Target, cytochrome c556: MTITKVVLGTSLVWLFAGPTAIAQDRKAEQAIKHRRAAFVLMSTYFSRLLQTVEGDRPFDPILVAKDAKLVEELSRLPWEGFAPGTERGDTRAKEEVWLDDEQFKRLTVELQARTSDLSKVAAGGNLARLKVAFEQTRDVCNACHKDFRKK

Starting nanobody binder, numbered sequentially along the chain: QVQLQESGGGLVQAGGSLRLSCAASGGTFNLYIMGWFRQAPGKEREFVAASDVLFRETYYADSVRGRFTISRDNAKNTVYLEMNSLKPEDTAVYYCAAVHVLGGNPLRPEGYDFWGQGTQVTVSS

Computed backbone of the complex, before any changes:
């Protein structure tokens, strides 16, 4: 008569919810970082144009054309960083970006139209026309900030 | 070299108002972000308000939003801080600061290159 003792093993249930939640948080952080970096670079080159517009440096048509082209190219980059799920974190974007997305998209298209015109005008080498195109681009920046950026 | 001189500080009762001025000289004023900071005794210097030149926008600390207004007069190379509905906790030395538009983060003291000597604001209860 053989008595077999069965040892009850304790099941270790590993709660691995953390890795999936951490991975989603990191994707959102990366998207926010990418759009913020695009805005930092765009504002840097737009500020260089401001120096010429304000008369702090001599008008250099070659430099101005290069900087305006960079502003144009950089103005295409931030929008992919506004995917759903990027509303929270290290961001100054308002929820209206996702809730009123038709107006947000219209302003992104208008910004890209203004930066394209800025680049074309800058290539023409006329300071007075550059000043006008610069102000028109700045106005679109302000319109977007008013409605879609936290104060 | 940008030089900054604050004025308009003083003693005021709670609920009162003051207007601070900061006159700037040197450099091209239109290319400088102007900021106001304050430091109470035993505390670190904290952000109050800033006036951006690239987008002509203003920024405020939450503690002063709606009560304080930053403005600038480019013709006079002067930035103002209009302080209304003053509270005893607003008591501090107020500093004007400046950084070139290509400079650092204007919401932090480390983002500014030029500083005034400060003006005392004392709010009595």
């Amino acid at each position: 008569m053989t008595i077999t003792k069965v040892v009850l093993g304790t099941s270790l249930v590993w709660l691995f919810a953390g890795p999936t939640a951490i991975a989603q948080d990191r994707k959102a952080e990366q998207a926010i970082k990418h759009r913020r970096a695009a805005f930092v670079l765009m504002s840097t080159y737009f500020s260089r144009l401001l120096q010429t517009v304000e008369g702090d440096r001599p008008f250099d048509p070659i430099l101005v054309a290069k900087d305006a082209k960079l502003v144009e190219e950089l103005s295409r980059l931030p929008w992919e960083g506004f995917a759903p799920g990027t509303e929270r974190g290290d961001t100054r974007a308002k929820e209206e970006v996702w809730l009123d997305d038709e107006q947000f998209k219209r302003l992104t298209v208008e910004l890209q139209a203004r930066t394209s015109d800025l680049s074309k005008v800058a290539a023409g080498g006329n300071l007075a026309r550059l000043k006008v195109a610069f102000e028109q681009t700045r106005d679109v920046c302000n319109a977007c900030h008013k409605d879609f950026r936290k104060k | 070299q940008v030089q900054l001189q604050e004025s308009g500080g003083g003693l005021v009762q709670a609920g009162g108002s003051l207007r601070l001025s900061c006159a700037a000289s040197g450099g091209t004023f239109n290319l400088y972000i102007m900021g106001w900071f304050r430091q109470a005794p035993g505390k670190e210097r904290e952000f109050v308000a800033a006036s951006d030149v690239l987008f002509r926008e203003t920024y405020y600390a939450d503690s002063v939003r709606g009560r304080f207004t930053i403005s600038r007069d480019n013709a006079k190379n002067t930035v103002y801080l209009e302080m209304n509905s003053l509270k005893p906790e607003d008591t501090a030395v107020y500093y004007c600061a400046a950084v070139h538009v290509l400079g650092g983060n204007p919401l932090r003291p480390e983002g500014y290159d030029f500083w005034g000597q400060g003006t005392q604001v004392t709010v009595s209860s």

All structures and binding effects here come from computation, not measurement.

Does binding get worse or better with T28D+N105F in the starting binder?

Prediction: Much worse, most likely. The mutant has no reliable pose. Binder T28, in CDR1, had hydrogen-bonded to target D56, which may repel an aspartate in this arrangement. Binder N105, in CDR3, had no lasting contact.

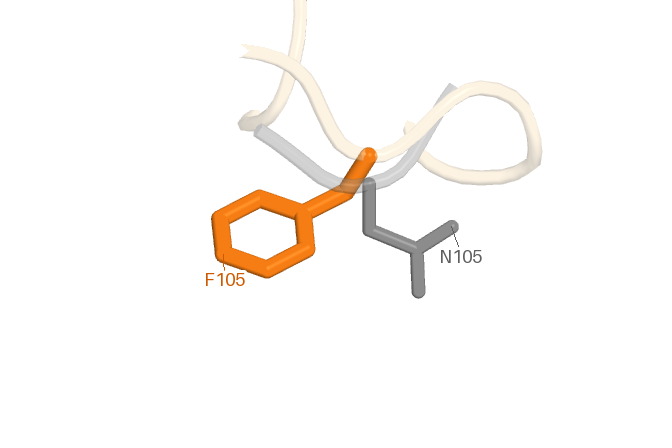
N105F, with no target residue near enough to draw; close-ups show old side chains in gray, new ones in orange and target residues in blue. Only one of the repeated predictions is pictured each time, with dashes for its possible hydrogen bonds; only those that persist from model to model count as bonds in the text.

Would N105F alone make the starting binder worse or better?

Prediction: Better. Neither side chain touches the target steadily, so the cause is unclear. Elsewhere, binder E57 gains a hydrogen bond to target N142, and binder L102 loses its packing against target T44. N105F is kept, and the previous loss points to T28D.

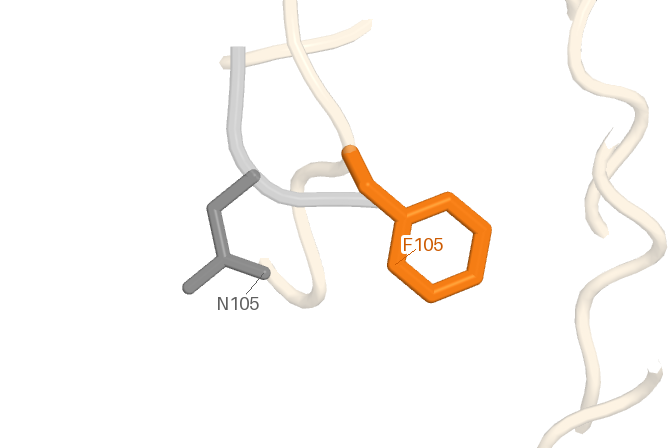
N105F, with no target residue close enough to show.

State whether adding N30S+E57D+L102Y to the best design so far is favourable or unfavourable.

Prediction: Neither; it looks neutral. Binder S30 still hydrogen-bonds to target E54, and binder D57 keeps target H145 and the salt bridge to R149, though not N142. The tyrosine only grazes the target, but new contacts elsewhere may compensate. The substitutions are not kept.

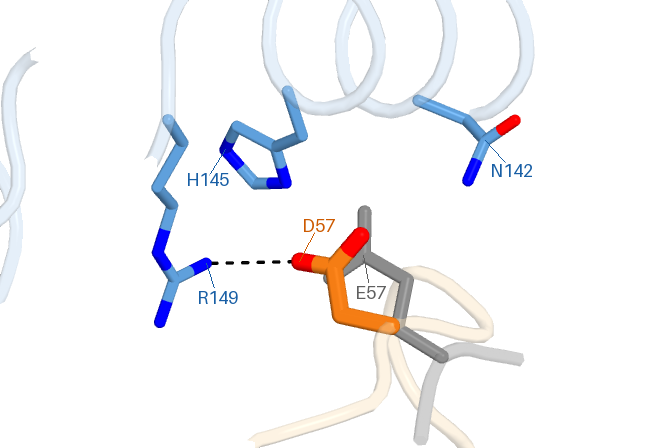
E57D beside target N142, H145 and R149.

Does binding get worse or better with T28D+L102E?

Prediction: Far worse, most likely. No dependable pose emerges. Binder L102 had rested against target S47, R48 and Q51. An acid again replaces the threonine bonded to target D56, which could explain the loss without implicating L102E.

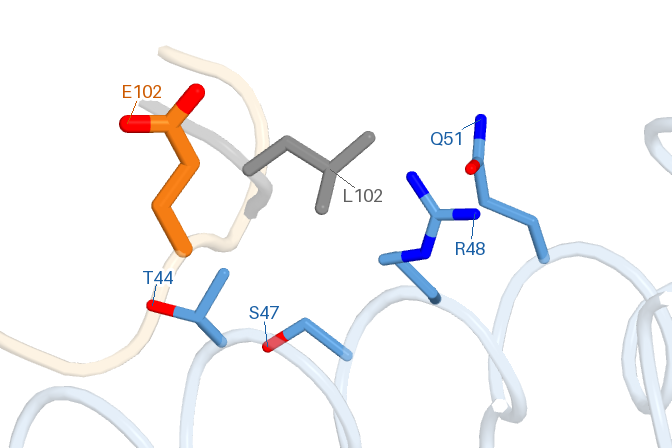
L102E on the earlier pose, with target T44, S47, R48 and Q51.

Hypothetically, would F55E+V101T make this binder worse or better?

Prediction: Much worse. The mutant cannot be placed with confidence. Binder F55, in CDR2, had lain against target F46, C141 and H145, and binder V101 against target S47. Burying a charge in that largely aromatic patch is probably costly, though neither substitution is tested alone.

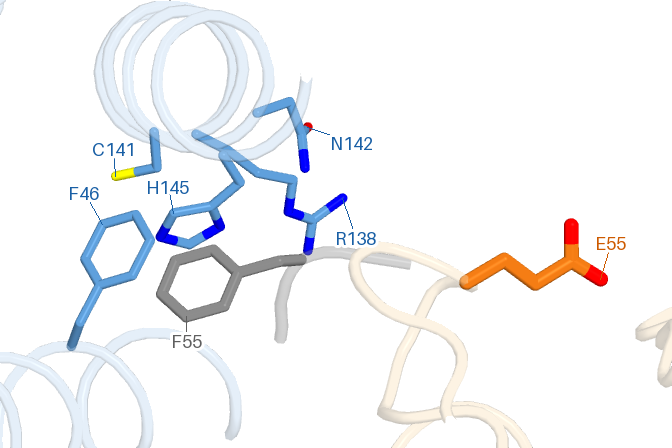
F55E on the earlier pose, with target F46, C141 and H145.

State whether V53L+F55Y+Y59F is favourable or unfavourable for binding.

Prediction: Strongly unfavourable. Binder Y55 retains the phenylalanine's contacts, and position 53 remains marginal. Without its hydroxyl, binder residue 59 loses the hydrogen bond to target R149 and leans on K151 instead. The pose shifts, breaking CDR1's hydrogen bonds to target E54 and D56. These lost polar links may account for the drop.

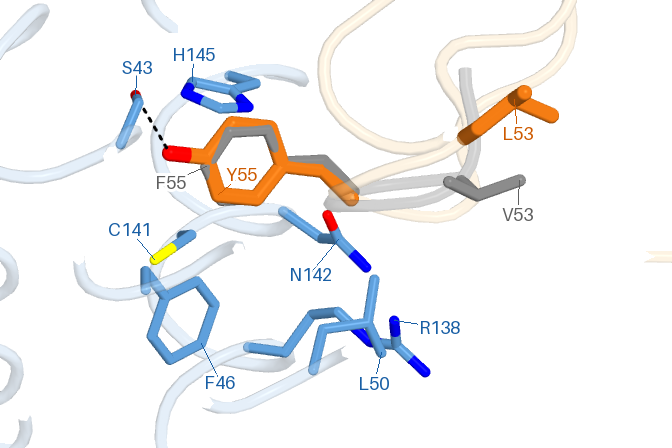
F55Y and V53L among target F46, L50, R138 and H145.

Is binding worse or better with T28I+N30D+R56E?

Prediction: Much worse, most likely. There is no convincing pose. Binder T28 and N30 had hydrogen-bonded to target D56 and E54, and binder R56 had formed a salt bridge with target E135. Isoleucine's side chain cannot hydrogen-bond, and both new acids would face acids, suggesting repulsion.

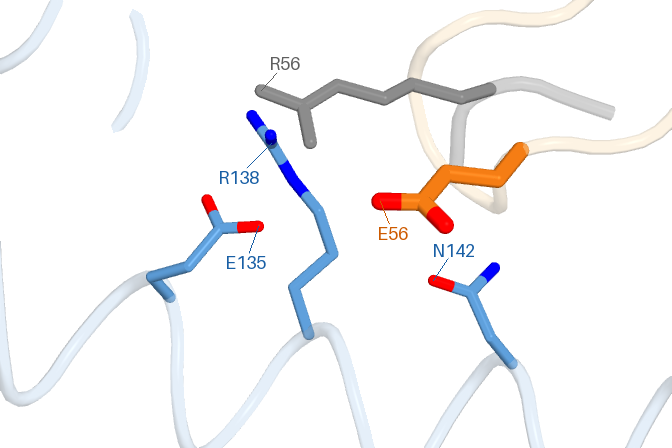
R56E on the earlier pose, with target E135, R138 and N142.

Would N30F make the best design so far worse or better at binding?

Prediction: Far worse. The binder's placement becomes uncertain. Its N30 had hydrogen-bonded to target E54, and a nonpolar ring seems a poor partner while this position faces that acid.

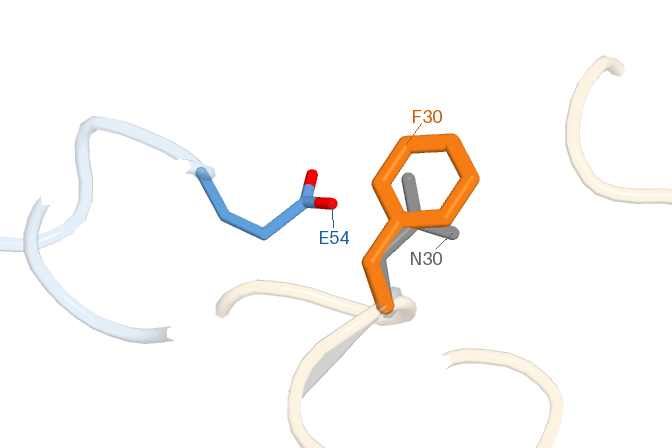
N30F on the earlier pose, beside target E54.

Is L31F+L54V+R56I favourable or unfavourable for binding?

Prediction: Highly unfavourable. No trustworthy pose results. Binder L31 had nestled against target L50, Q51, E54 and D56, and binder L54 against target S43, F46, S47 and L50. Reshaping both leucines may spoil the fit, while isoleucine cannot preserve the salt bridge to target E135.

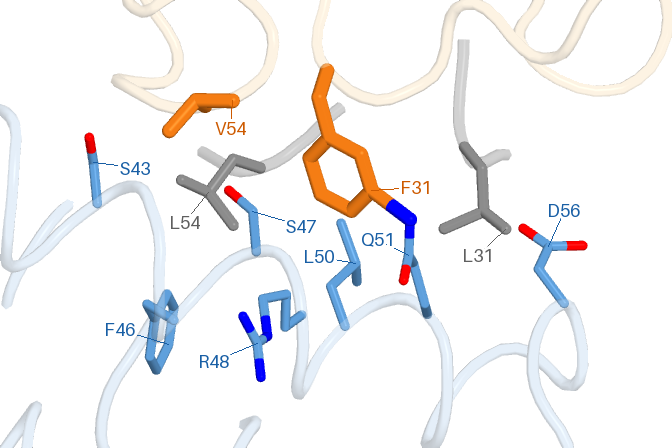
L54V and L31F with target F46, S47, L50 and Q51.

Does binding get worse or better with L31M+V53N+L54F?

Prediction: Much worse, most likely. The pose is unresolved. Binder V53 had only brushed target L50 and R138, so replacing the closely packed leucines is the likelier cause. Phenylalanine may be too bulky for binder position 54.

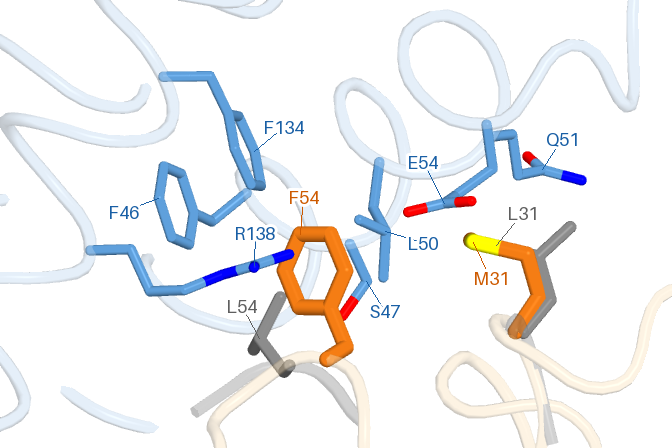
L54F and L31M on the earlier pose, with target F46, L50, Q51 and F134.

Hypothetically, would E57H+V101F make binding worse or better?

Prediction: Far worse. The mutant finds no clear placement. Binder E57 had hydrogen-bonded to target N142 and H145 and paired with R149. Histidine lacks the negative charge for that pairing, and a ring replacing binder V101 might crowd target S47.

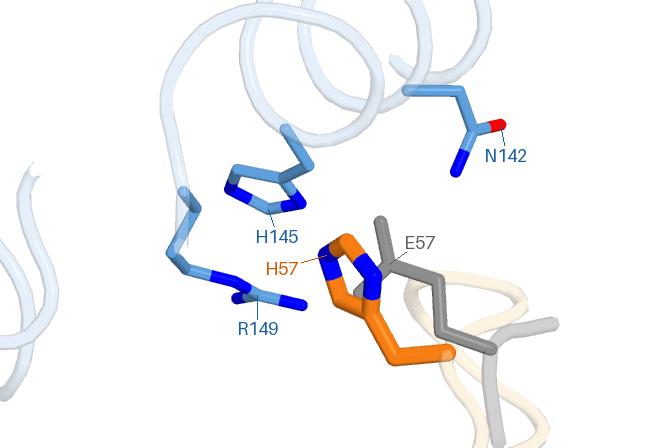
E57H on the earlier pose, with target N142, H145 and R149.

State whether L54M is favourable or unfavourable for binding.

Prediction: Strongly unfavourable. Even this conservative substitution leaves the pose in doubt. Methionine is hydrophobic too, so the target's helical surface at S43, F46, S47 and L50 appears to need leucine's shorter, branched shape.

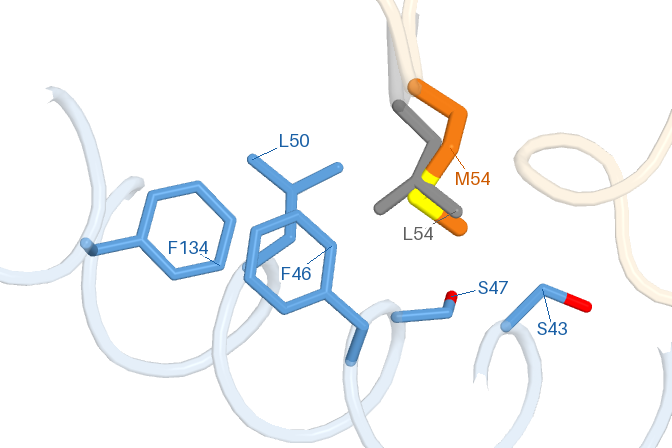
L54M among target S43, F46, S47, L50 and F134.

Is binding worse or better with L102N?

Prediction: Worse, most likely. The leucine had packed against target S47, R48 and Q51, whereas asparagine only skims T44 and S47. Binder E57 also loses its hydrogen bond to target N142. The small amide apparently gives up packing without finding a polar partner.

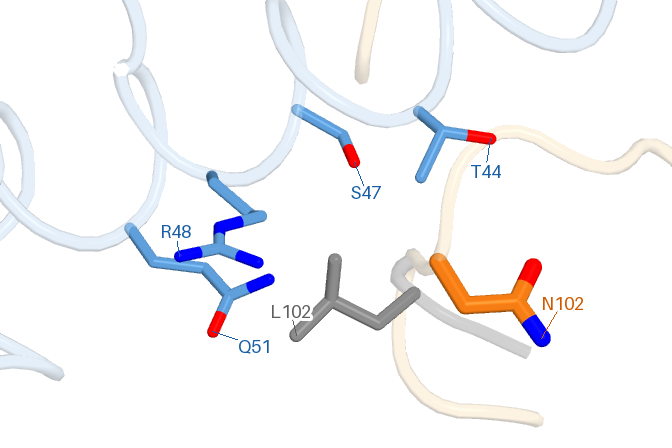
L102N beside target T44, S47, R48 and Q51.

Would L54G+F55I+Y59N make this binder worse or better?

Prediction: Much worse. No credible pose remains. Glycine removes the side chain that sat against target F46 and L50, isoleucine lacks the ring that lay on target H145, and asparagine is probably too short to reach target R149. Any of these losses could contribute.

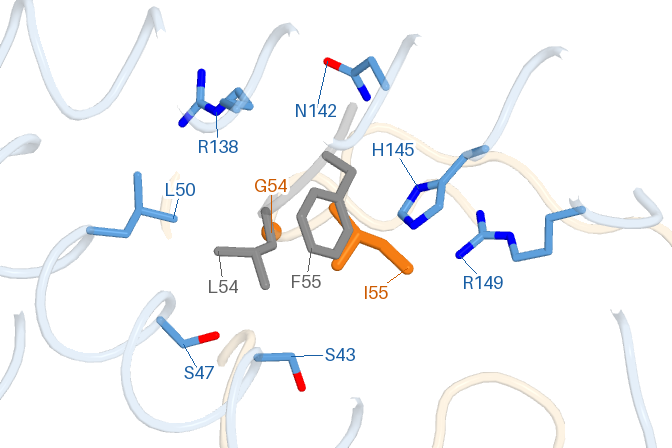
L54G and F55I on the earlier pose, with target S43, S47, L50, N142 and H145.

State whether N30K+L102E is favourable or unfavourable for binding.

Prediction: Favourable. Binder K30 adds a salt bridge to target E54 and hydrogen-bonds to its backbone. Binder E102 keeps the leucine's packing against target R48, forms salt bridges with target R48 and R57, and hydrogen-bonds to Q51. Complementary charges plausibly explain the gain, though the two contributions cannot be separated. Both join N105F in the best design so far.

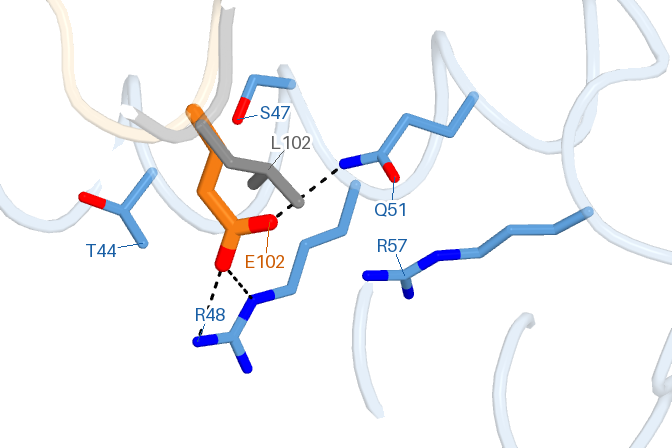
L102E beside target R48, Q51 and R57.

Does binding get worse or better with L54Y+F55S+E57K?

Prediction: Far worse, most likely. The mutant has no settled placement. Tyrosine may overfill the leucine's space, serine offers little to the aromatic patch around target F46, and lysine puts a positive charge where an acid had paired with target R149.

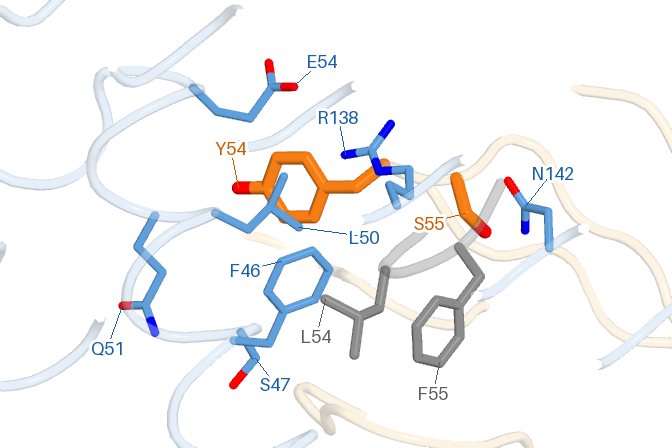
L54Y and F55S on the earlier pose, with target F46, L50, R138 and N142.

Hypothetically, would T28D+K30F+F105L make this binder worse or better?

Prediction: Better. The pose shifts. Binder D28 hydrogen-bonds to target Q51 rather than D56, and binder F30 trades the salt bridge with target E54 for packing against L50, Q51 and D56. Binder L31 slides along the helix to target S43, T44 and S47. Binder L105, unlike the phenylalanine, reaches the target, resting on R92, K150 and K151. The new surroundings may explain why aspartate at 28 and phenylalanine at 30 now fit, though no single substitution can be credited. All three are kept.

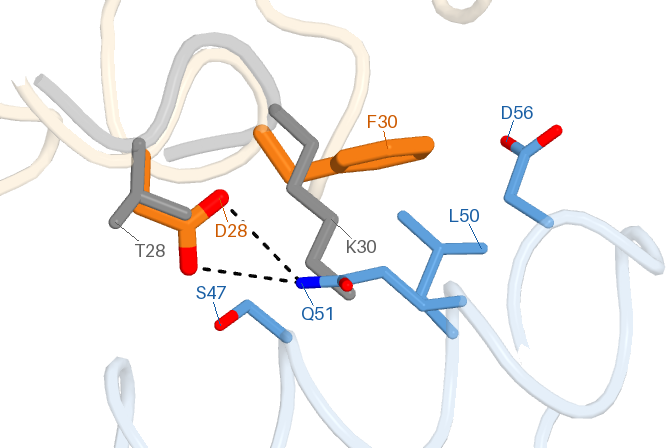
K30F and T28D with target S47, L50, Q51 and D56, the old binder laid onto the new pose.

Is L54N favourable or unfavourable for binding?

Prediction: Strongly unfavourable. The pose becomes unreliable. After the shift, binder L54 still lay against target S43, F46, S47 and L50. Asparagine is similar in shape but polar, so this site seems to need hydrophobic character as well as fit.

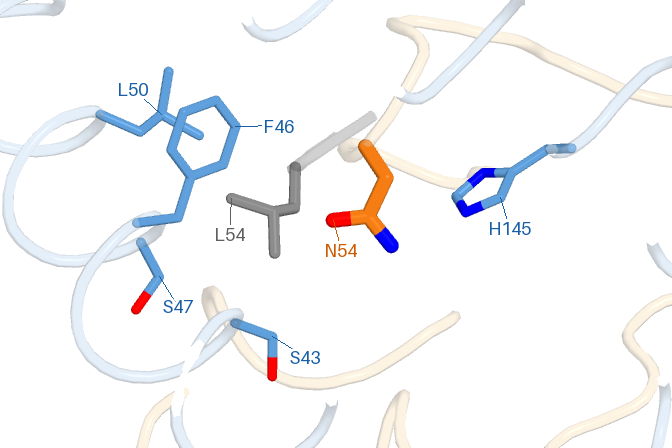
L54N on the earlier pose, with target S43, F46, S47 and L50.

The best design overall carries T28D+N30F+L102E+N105L and is predicted to bind far better than the starting nanobody: QVQLQESGGGLVQAGGSLRLSCAASGGDFFLYIMGWFRQAPGKEREFVAASDVLFRETYYADSVRGRFTISRDNAKNTVYLEMNSLKPEDTAVYYCAAVHVEGGLPLRPEGYDFWGQGTQVTVSS

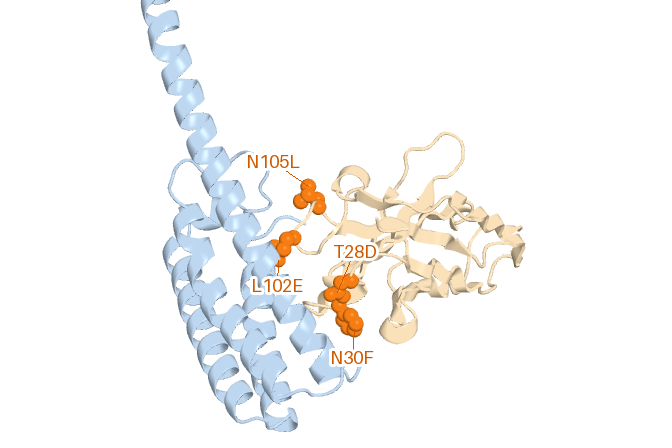
The final complex, with the target in pale blue, the binder in pale orange and side chains that differ from the start as orange spheres.

Against this target, the predictions favour a binder anchored by CDR2. Binder position 54 calls for leucine, against target F46 and L50, and position 55 for phenylalanine, against target F46, C141 and H145. Beside this core, the favoured designs keep an acid at binder 57 for target H145 and R149, arginine at binder 56 for target E135, tyrosine at binder 59, and leucine at binder 31 along the target's helix.

The other preferences depend on the pose. In the original one, the predictions favour a hydrogen-bond donor at binder 28 and a polar or positive residue at binder 30, facing target D56 and E54. The shifted pose accommodates aspartate and phenylalanine there, with leucine at binder 105 against target R92, K150 and K151. Glutamate at binder 102 finds target arginines in both: R48 and R57 at first, and R149 in the final design.

The predictions argue against changing the size, shape or polarity of binder L54, removing the ring at binder 55 or the negative charge at binder 57, and pointing an acid at the target's acidic residues. The evidence is firmest for L54, since binder positions 55 and 57 change only alongside other substitutions.